Side-chain replacements in a minibinder against a Pseudomonadota restriction endonuclease

The site on this restriction endonuclease from Pseudomonadota posed a problem of mixed chemistry. Aliphatic and aromatic side chains from helices, strands and loops lay among polar backbone groups, so a binder had to cover nonpolar surface without leaving buried polar atoms unpaired. All structures and binding effects described here were predicted by computation, and none was measured at the bench.

Target sequence: MSFTSRIKKEMTEGIVRAILEDAQYRVIDSGIEKVLRELSCLTSAEYGALGYPDAMSHLPDFTVMNREQTTKQLVEVKYRTSWKKELLLEVEDQVKIFGEIVLVSVNAKAPDPNGHNLPARFLRCCRLKYDGGIYKVELNRQNKDKSTYQVWEPVKALNDGTWLWWAMRPLHEVFSQLKEDSNKDTLFHAVEALAGILEQ

Starting binder, a helical protein of 75 residues: KTPEEALEQFDRAMLELLAALARHAGSEEEFGRAREKAFGVYARFYLAMSNLSYAEIREKFEALVEKMRELLRRQ

The predicted pose of the binder on its target:
């Protein structure tokens, strides 16, 4: 990963964390390997011999708990200049290990079909799961009467295209605490900050 | 590996870590600080890999510490 790409990823993660924390979610950083290194009594050989499971290296970026701590969601954050189905395949191994993940994505060059600066143009999410050995994504679909519904689709069956970005969900549809009035300005300002990053 | 197998592997590694921390600590205060950092790691992994509550994870960790102390006493 280039230096510029790493900076964009880290800034995007920070913005997503801030959005969720402002909405009163408890956001737990999954960077446990850093904490283990801070336990400095062990040599590198001793640390390596402990034999930690491979799953530790695949932890999603955040564990996110609601205000009441009655639900939790594993969250992976991705930045792309141009978002594509390939991104769903990149996280498949994590989903296989952990069962279900919410993928929060920035799409820097998302098309603007309405010509308006909407928060959900650049920042959307989708739930991903392994169900009966089949890798699935939750997508918005539209009925003939223009009402929407959600459906779990096999990732393998999807055609790549800009339609797929719009079939993903705005953050507030998965993170319902974002619907509260005090959070509306925060999401809009976060997208403005992302727009500054996207100029690069 | 299944989540259960990964957690068993993790518990074995954490037991060894706790034993190493206990051997290297110069005081009970030093071990207490190191142990709480280890609990931070333990809880983060268990929250991701299981449906246990934070309280259940704390209980499981304290049992692991007691298991470590028993093993050290037998040496």
């Amino acid at each position: 990963m280039s230096f510029t790409s790493r900076i964009k990823k880290e800034m995007t993660e920070g913005i997503v964390r801030a959005i969720l924390e402002d909405a009163q979610y408890r956001v737990i950083d999954s960077g446990i390997e850093k904490v283990l290194r801070e336990l400095s009594c062990l040599t590198s050989a001793e640390y390596g011999a402990l034999g930690y499971p491979d799953a530790m290296s695949h932890l999603p970026d955040f564990t996110v708990m609601n205000r009441e701590q009655t639900t939790k969601q594993l969250v992976e954050v991705k930045y792309r200049t141009s978002w594509k189905k390939e991104l769903l395949l990149e996280v498949e191994d994590q989903v296989k290990i952990f069962g279900e993940i919410v993928l929060v994505s920035v799409n820097a060059k998302a098309p603007d079909p309405n010509g308006h600066n909407l928060p959900a143009r650049f920042l959307r999410c989708c739930r991903l799961k392994y169900d009966g050995g089949i890798y699935k994504v939750e997508l918005n679909r539209q009925n003939k009467d223009k009402s929407t519904y959600q459906v779990w689709e096999p990732v393998k069956a999807l055609n790549d295209g800009t339609w797929l970005w719009w079939a993903m969900r705005p953050l507030h549809e998965v993170f319902s605490q974002l619907k509260e009035d005090s959070n509306k300005d925060t999401l809009f300002h976060a997208v403005e900050a992302l727009a500054g990053i996207l100029e690069q | 590996k299944t989540p259960e197998e990964a957690l068993e592997q993790f518990d074995r590694a954490m037991l060894e870590l706790l034993a190493a921390l206990a051997r290297h600590a110069g005081s009970e205060e030093e071990f207490g600080r190191a142990r709480e950092k280890a609990f931070g790691v333990y809880a983060r992994f268990y929250l991701a890999m299981s449906n246990l509550s934070y309280a259940e994870i704390r209980e499981k960790f304290e049992a692991l510490v007691e298991k470590m102390r028993e093993l050290l006493r037998r040496q």

The binder met the target mainly through its first two helices. Each mutant was made from, and compared with, the working design, meaning the best sequence up to that point.

The mutant carrying A6H and H24V outperformed the starting design in silico. In helix 1, Ala6 had only grazed target Pro53, whereas the longer histidine rested against target Ala55. Val24 gave up the contact of His24 with target Cys41, and binder Met49 left target Ala55. The reach of His6 may have helped, although neither replacement was tested alone. Both entered the working design.

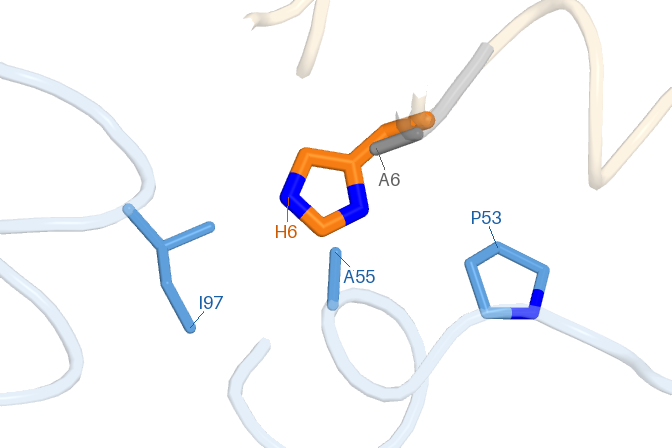
A6H is shown with the old side chain in gray, the new one in orange, and target Pro53, Ala55 and Ile97 in blue. Dashes in these pictures mark polar contacts in a single prediction; the text follows the consensus of the predictions, so the two can differ.

Q9F with A48H underperformed the working design by a wide margin. Gln9, in helix 1, had hydrogen-bonded to the backbone of target Gly51, which a phenylalanine side chain cannot do. Ala48, in helix 2, had lightly touched target Leu59, Thr63, Lys72, Leu74 and Phe98. The mutant could not be placed reliably on the target, so its contacts remained unknown.

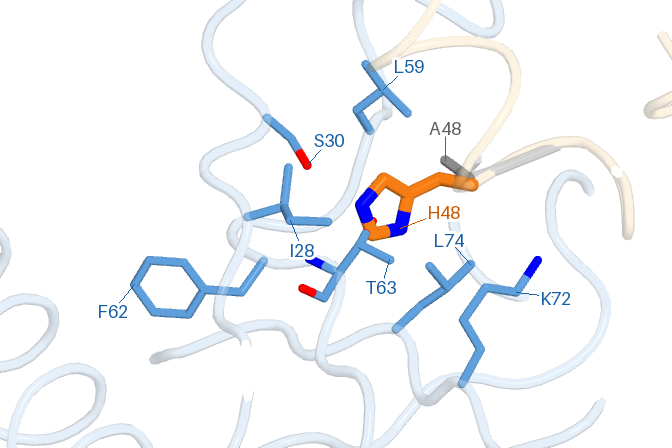
A48H is shown near target Leu59, Thr63, Lys72 and Leu74, with the mutant laid onto the earlier design's pose.

Pairing A38W with F45L in helix 2 gave a mutant that greatly underperformed in silico. Phe45 had spanned target Ile32, Pro53, Ala55, Met56 and Leu59, and leucine no longer reached Ile32 or Pro53. Trp38 settled against target Leu36 and Leu39, which lost their respective contacts with binder Val41 and Leu21. An underfilled hydrophobic patch, displacement by tryptophan, or both could account for the decline.

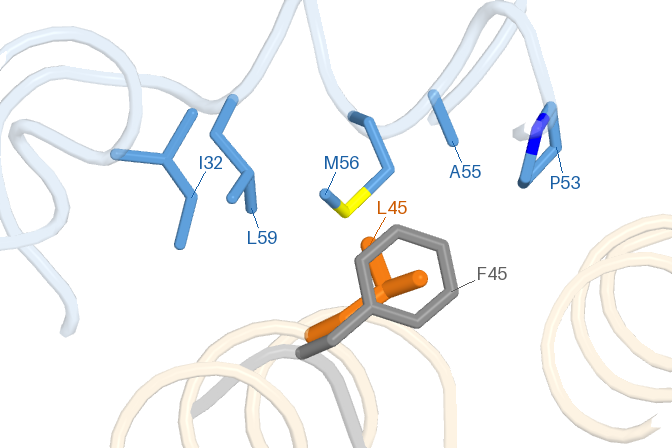
F45L is shown among target Ile32, Pro53, Ala55, Met56 and Leu59.

With F10M and R44Y, the binder underperformed severely in silico. Met10 in helix 1 kept the phenylalanine's partners, target Tyr52, Pro53 and Met56. In helix 2, Tyr44 exchanged the arginine's hydrogen bond to the backbone of target Asp29 for bonds to the backbone of Pro60 and Asp61. Binder positions 44 and 45 both lost target Ile32, suggesting that the new polar contacts did not make up for disturbed packing.

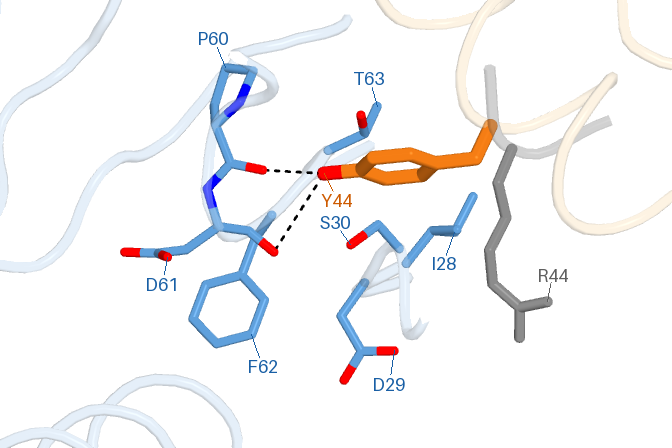
R44Y appears beside target Ile28, Asp29, Pro60 and Asp61.

The adjacent replacements A48L and M49L underperformed in silico. At the end of helix 2, Leu48 pressed against target Pro60, Leu74 and Phe98, where alanine had made only glancing contacts, and Leu49 retained the methionine's contact with Phe98. The added nonpolar packing offered no clear explanation for the result.

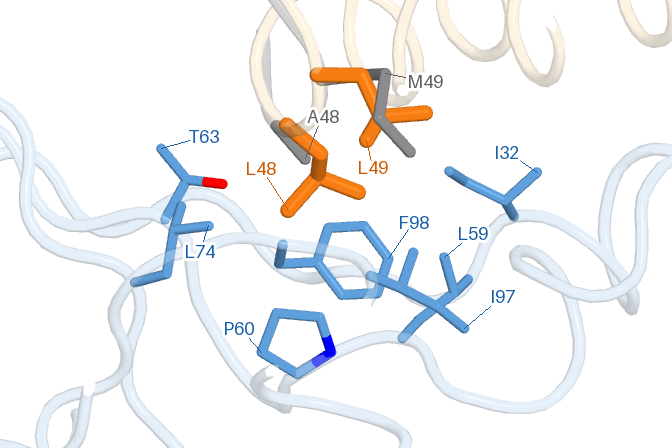
A48L and M49L are drawn with target Pro60, Leu74, Ile97 and Phe98.

When A48L was combined with Y54L, the mutant underperformed heavily in silico. Leu48 again met target Pro60, Leu74 and Phe98, while position 54 in helix 3 lost its faint contact with target Ile28. The larger drop than in the preceding mutant hinted that binder Tyr54 mattered, perhaps to the binder's own fold, since so light a contact explained little.

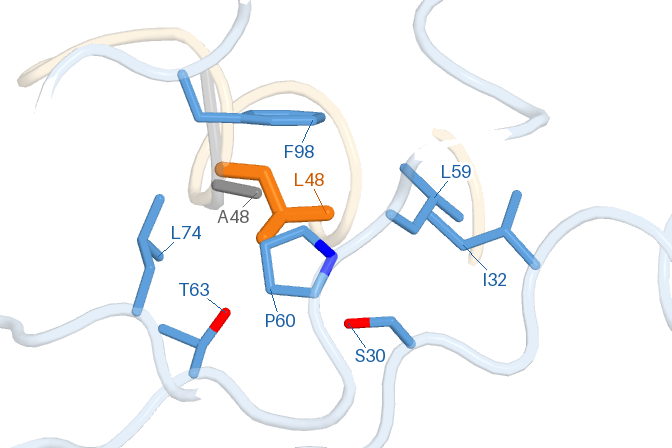
A48L is shown with target Leu59, Pro60, Leu74 and Phe98.

M14H and A20I, both in helix 1, together outperformed the working design in silico. Met14 had merely brushed target Leu36 and Tyr52, but histidine lay against Tyr52 and hydrogen-bonded to it, as suits a polar ring beside a phenol. Ile20 reached target Leu42, where alanine had lacked a stable partner. Either gain could have contributed, and both replacements were carried forward.

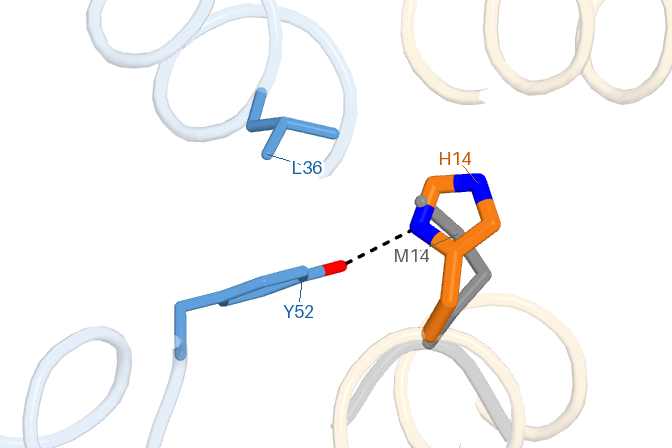
M14H is shown next to target Leu36 and Tyr52.

The combination of V24R and A43F outperformed in silico. Unlike valine, Arg24 was long and polar enough to hydrogen-bond to the backbone of target Ser40. Phe43 in helix 2 skimmed target Ile28, where alanine had made no lasting contact. Elsewhere, binder Leu47 gained target Thr63 and binder Leu17 lost target Leu50. The hydrogen bond was a plausible but unisolated cause, and both replacements joined the working design.

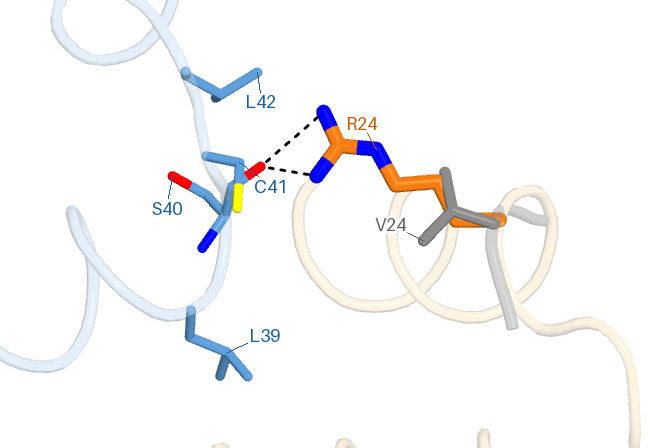
V24R appears alongside target Leu39, Ser40, Cys41 and Leu42.

A mutant bearing H6Y and A48H underperformed in silico. Tyr6 kept target Ala55 and added Pro53 and Ile97. His48 lodged among target Ser30, Leu59, Pro60, Leu74 and Phe98, hydrogen-bonding to Thr63 and the Pro60 backbone. As with leucine, a larger residue at binder position 48 accompanied a poorer result, possibly because it crowded a space that alanine fitted easily.

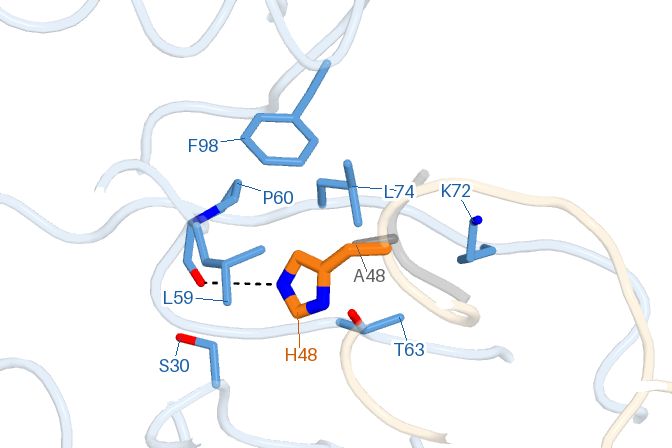
A48H is drawn among target Ser30, Pro60, Thr63, Leu74 and Phe98.

E16K with L52E performed about as well as the working design in silico and was not retained. Lys16 in helix 1 lay more fully against target Leu50 than glutamate had, and binder Ala13 gained target Gly51. Binder loop position 52 had no persistent partner as either leucine or glutamate. Both positions appeared to tolerate a change of charge.

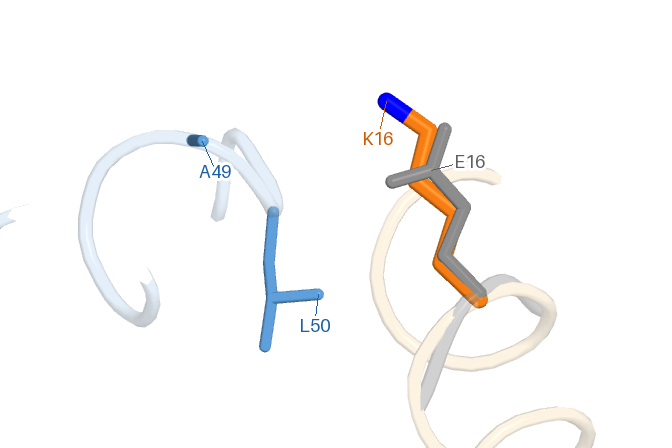
E16K is shown near target Ala49 and Leu50.

Introducing E16S and K37L left performance in silico essentially unchanged. Ser16, like glutamate, only grazed target Leu50. Leu37 in helix 2 covered target Leu39 as lysine had, suggesting that this contact relied on the lysine's hydrocarbon stem more than its charge. Neither replacement was kept.

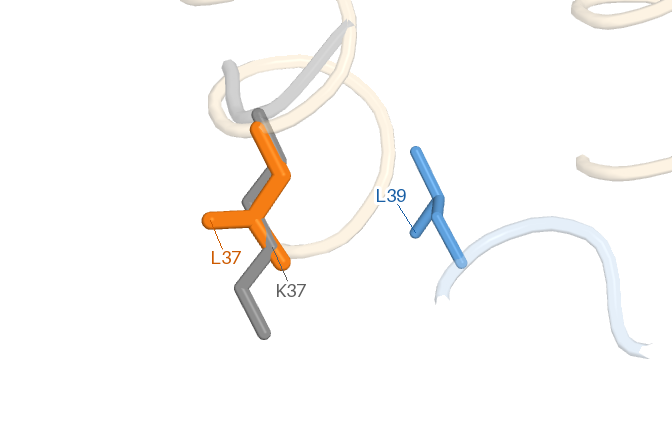
K37L is shown beside target Leu39.

The A13L and V41M mutant strongly underperformed in silico. Val41 in helix 2 had nestled against target Ile32, Val35 and Leu36. Of these, methionine kept only Val35, extending instead to target Tyr47 and Tyr52. In helix 1, Leu13 held target Tyr52 but lost Leu50, Gln9 lost its hydrogen bond to target Gly51, and Phe10 left target Pro53. The extra bulk probably shifted a closely fitted region.

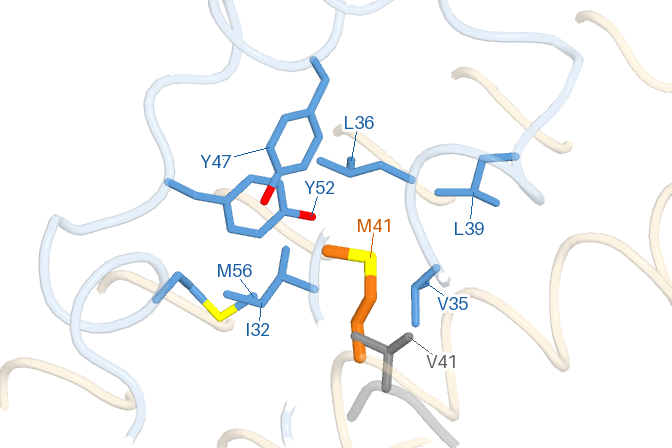
V41M appears with target Ile32, Val35, Leu36, Tyr47 and Tyr52.

L17E and K37Q roughly matched the working design in silico. In helix 1, Leu17 had touched target Ser40, whereas glutamate lay along target Leu42 and Leu50 and hydrogen-bonded to Tyr52. Gln37 kept target Leu39, bonded to its backbone and reached Cys41. The cost of stripping water from these polar groups may have offset the new bonds, and the pair was not adopted.

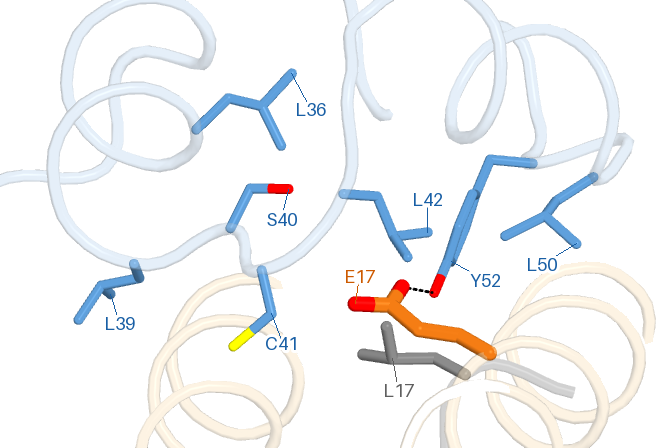
L17E is drawn with target Ser40, Leu42, Leu50 and Tyr52.

With F45R and L47A in helix 2, the binder underperformed by a large margin in silico. Arg45 hydrogen-bonded to the backbone of target Ser30 but lost Pro53 and Ala55, and it brought a charged side chain among target Ile32, Met56 and Leu59. Ala47 preserved the backbone hydrogen bond to target Lys72 while shedding the leucine's packing against Thr63 and Lys72. Both losses of nonpolar cover may have been costly.

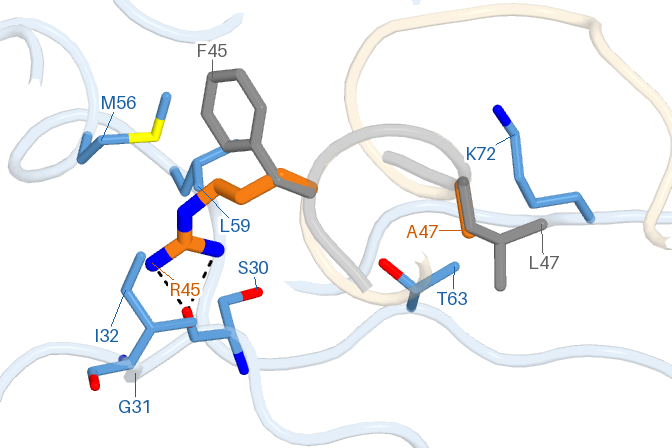
F45R and L47A are shown with target Ser30, Ile32, Met56, Leu59, Thr63 and Lys72.

L17F together with M49D underperformed in silico. Phe17 retained target Ser40 and added Leu36, Leu39 and Leu50. Asp49 stayed against target Phe98, but a carboxylate is a poorer partner for an aromatic face than methionine is. That mismatch might have outweighed the added packing, although a cost from the bulkier Phe17 could not be excluded.

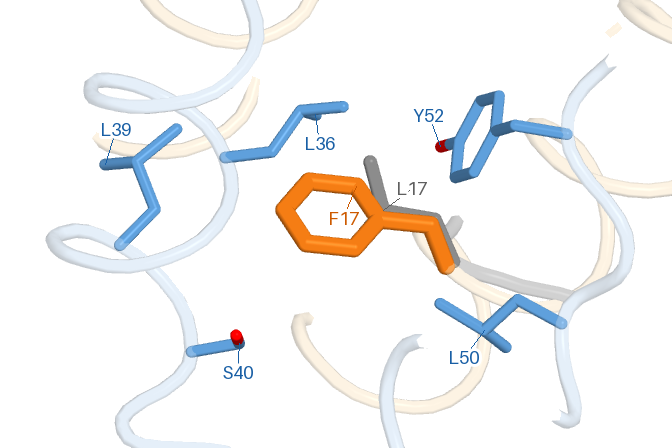
L17F appears among target Leu36, Leu39, Ser40, Leu50 and Tyr52.

H6Y paired with S50T came out about level with the working design in silico and was set aside. Tyr6 again added target Pro53 and Ile97, Thr50 in the binder's loop kept the serine's backbone hydrogen bond to target Lys72, and binder Ile20 lost target Leu42. This apparent tolerance of Tyr6 pointed to His48 as the likelier liability in the earlier H6Y and A48H mutant.

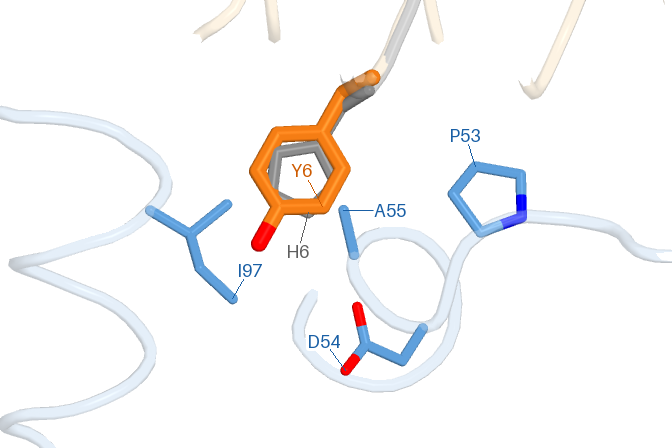
H6Y is shown beside target Pro53, Asp54, Ala55 and Ile97.

The double replacement R44Y and A48Y greatly underperformed in silico. Tyr44 remained against target Ile28 and Ile32 but lacked the arginine's bond to the Asp29 backbone. Tyr48 reached target Leu59, Pro60, Phe62, Leu74 and Phe98 and bonded to the Pro60 backbone. Meanwhile, binder Ile20 lost target Leu42 and binder Val41 lost target Ile32, consistent with the rings unsettling the wider interface.

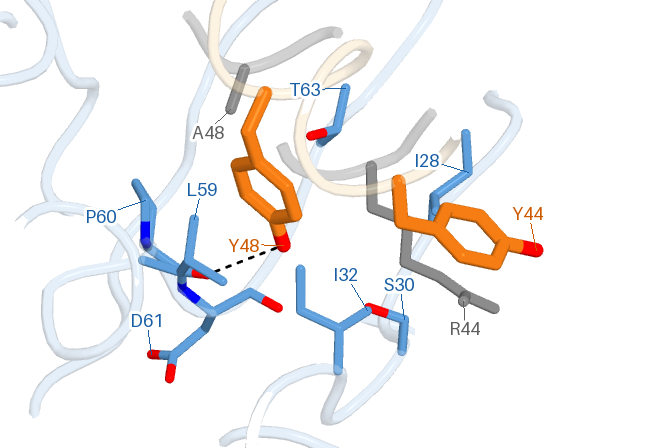
A48Y and R44Y are drawn with target Ile28, Ile32, Leu59 and Pro60.

R24F with M49Y underperformed in silico. Phe24 forfeited the arginine's hydrogen bond to the backbone of target Ser40 and found no stable partner. Tyr49 kept target Phe98 and spread onto Ala55 and Ile97, while binder His6 lost target Ala55 and binder Phe45 lost target Ile32. The missing bond and competition between neighboring side chains were both possible causes.

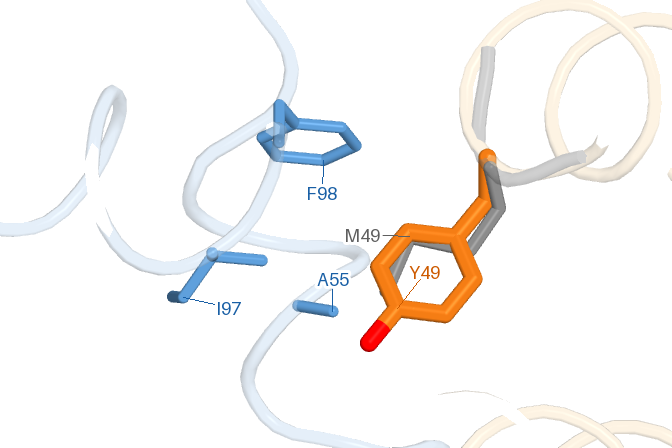
M49Y is shown near target Ala55, Ile97 and Phe98.

The best design of the series was the working design formed by V24R and A43F. It differed from the start by A6H, M14H, A20I, H24R and A43F, far outperformed it in silico, and had a confidently predicted interface.

Final sequence: KTPEEHLEQFDRAHLELLAILARRAGSEEEFGRAREKAFGVYFRFYLAMSNLSYAEIREKFEALVEKMRELLRRQ

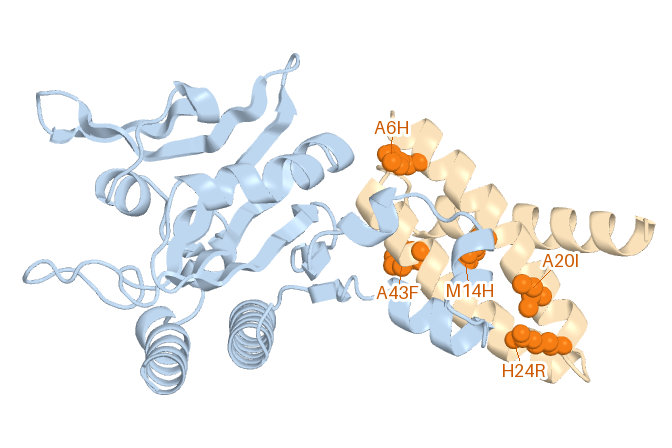
The whole final complex is shown with the target in pale blue, the binder in pale orange, and side chains that differ from the start as orange spheres.

The predictions favored a closely fitted nonpolar center, with aromatic binder Phe45 spanning target Ile32, Pro53, Ala55, Met56 and Leu59, and compact binder Val41 against target Ile32, Val35 and Leu36. Binder Phe10 and small Ala13 lay beside target Tyr52, while hydrophobic binder Leu47 and Met49 covered target Thr63 and Phe98, respectively. Around this center, the favored design used polar Gln9, Arg24 and Arg44 to bond to the target backbone at Gly51, Ser40 and Asp29, and its own backbone at positions 47 and 50 to hold target Lys72. It also placed His14 on target Tyr52, His6 on target Ala55 and Ile20 on target Leu42.

Binder positions 16, 37 and 52 appeared permissive. Because replacements came in pairs, individual preferences remained inferences, but the predictions disfavored enlarging binder Ala48, adding bulk at positions 13 and 41 together, placing a carboxylate at position 49, and giving up Arg44, Phe45 or Tyr54. Overall, they favored extending the edges of the interface while leaving the fit of its center undisturbed.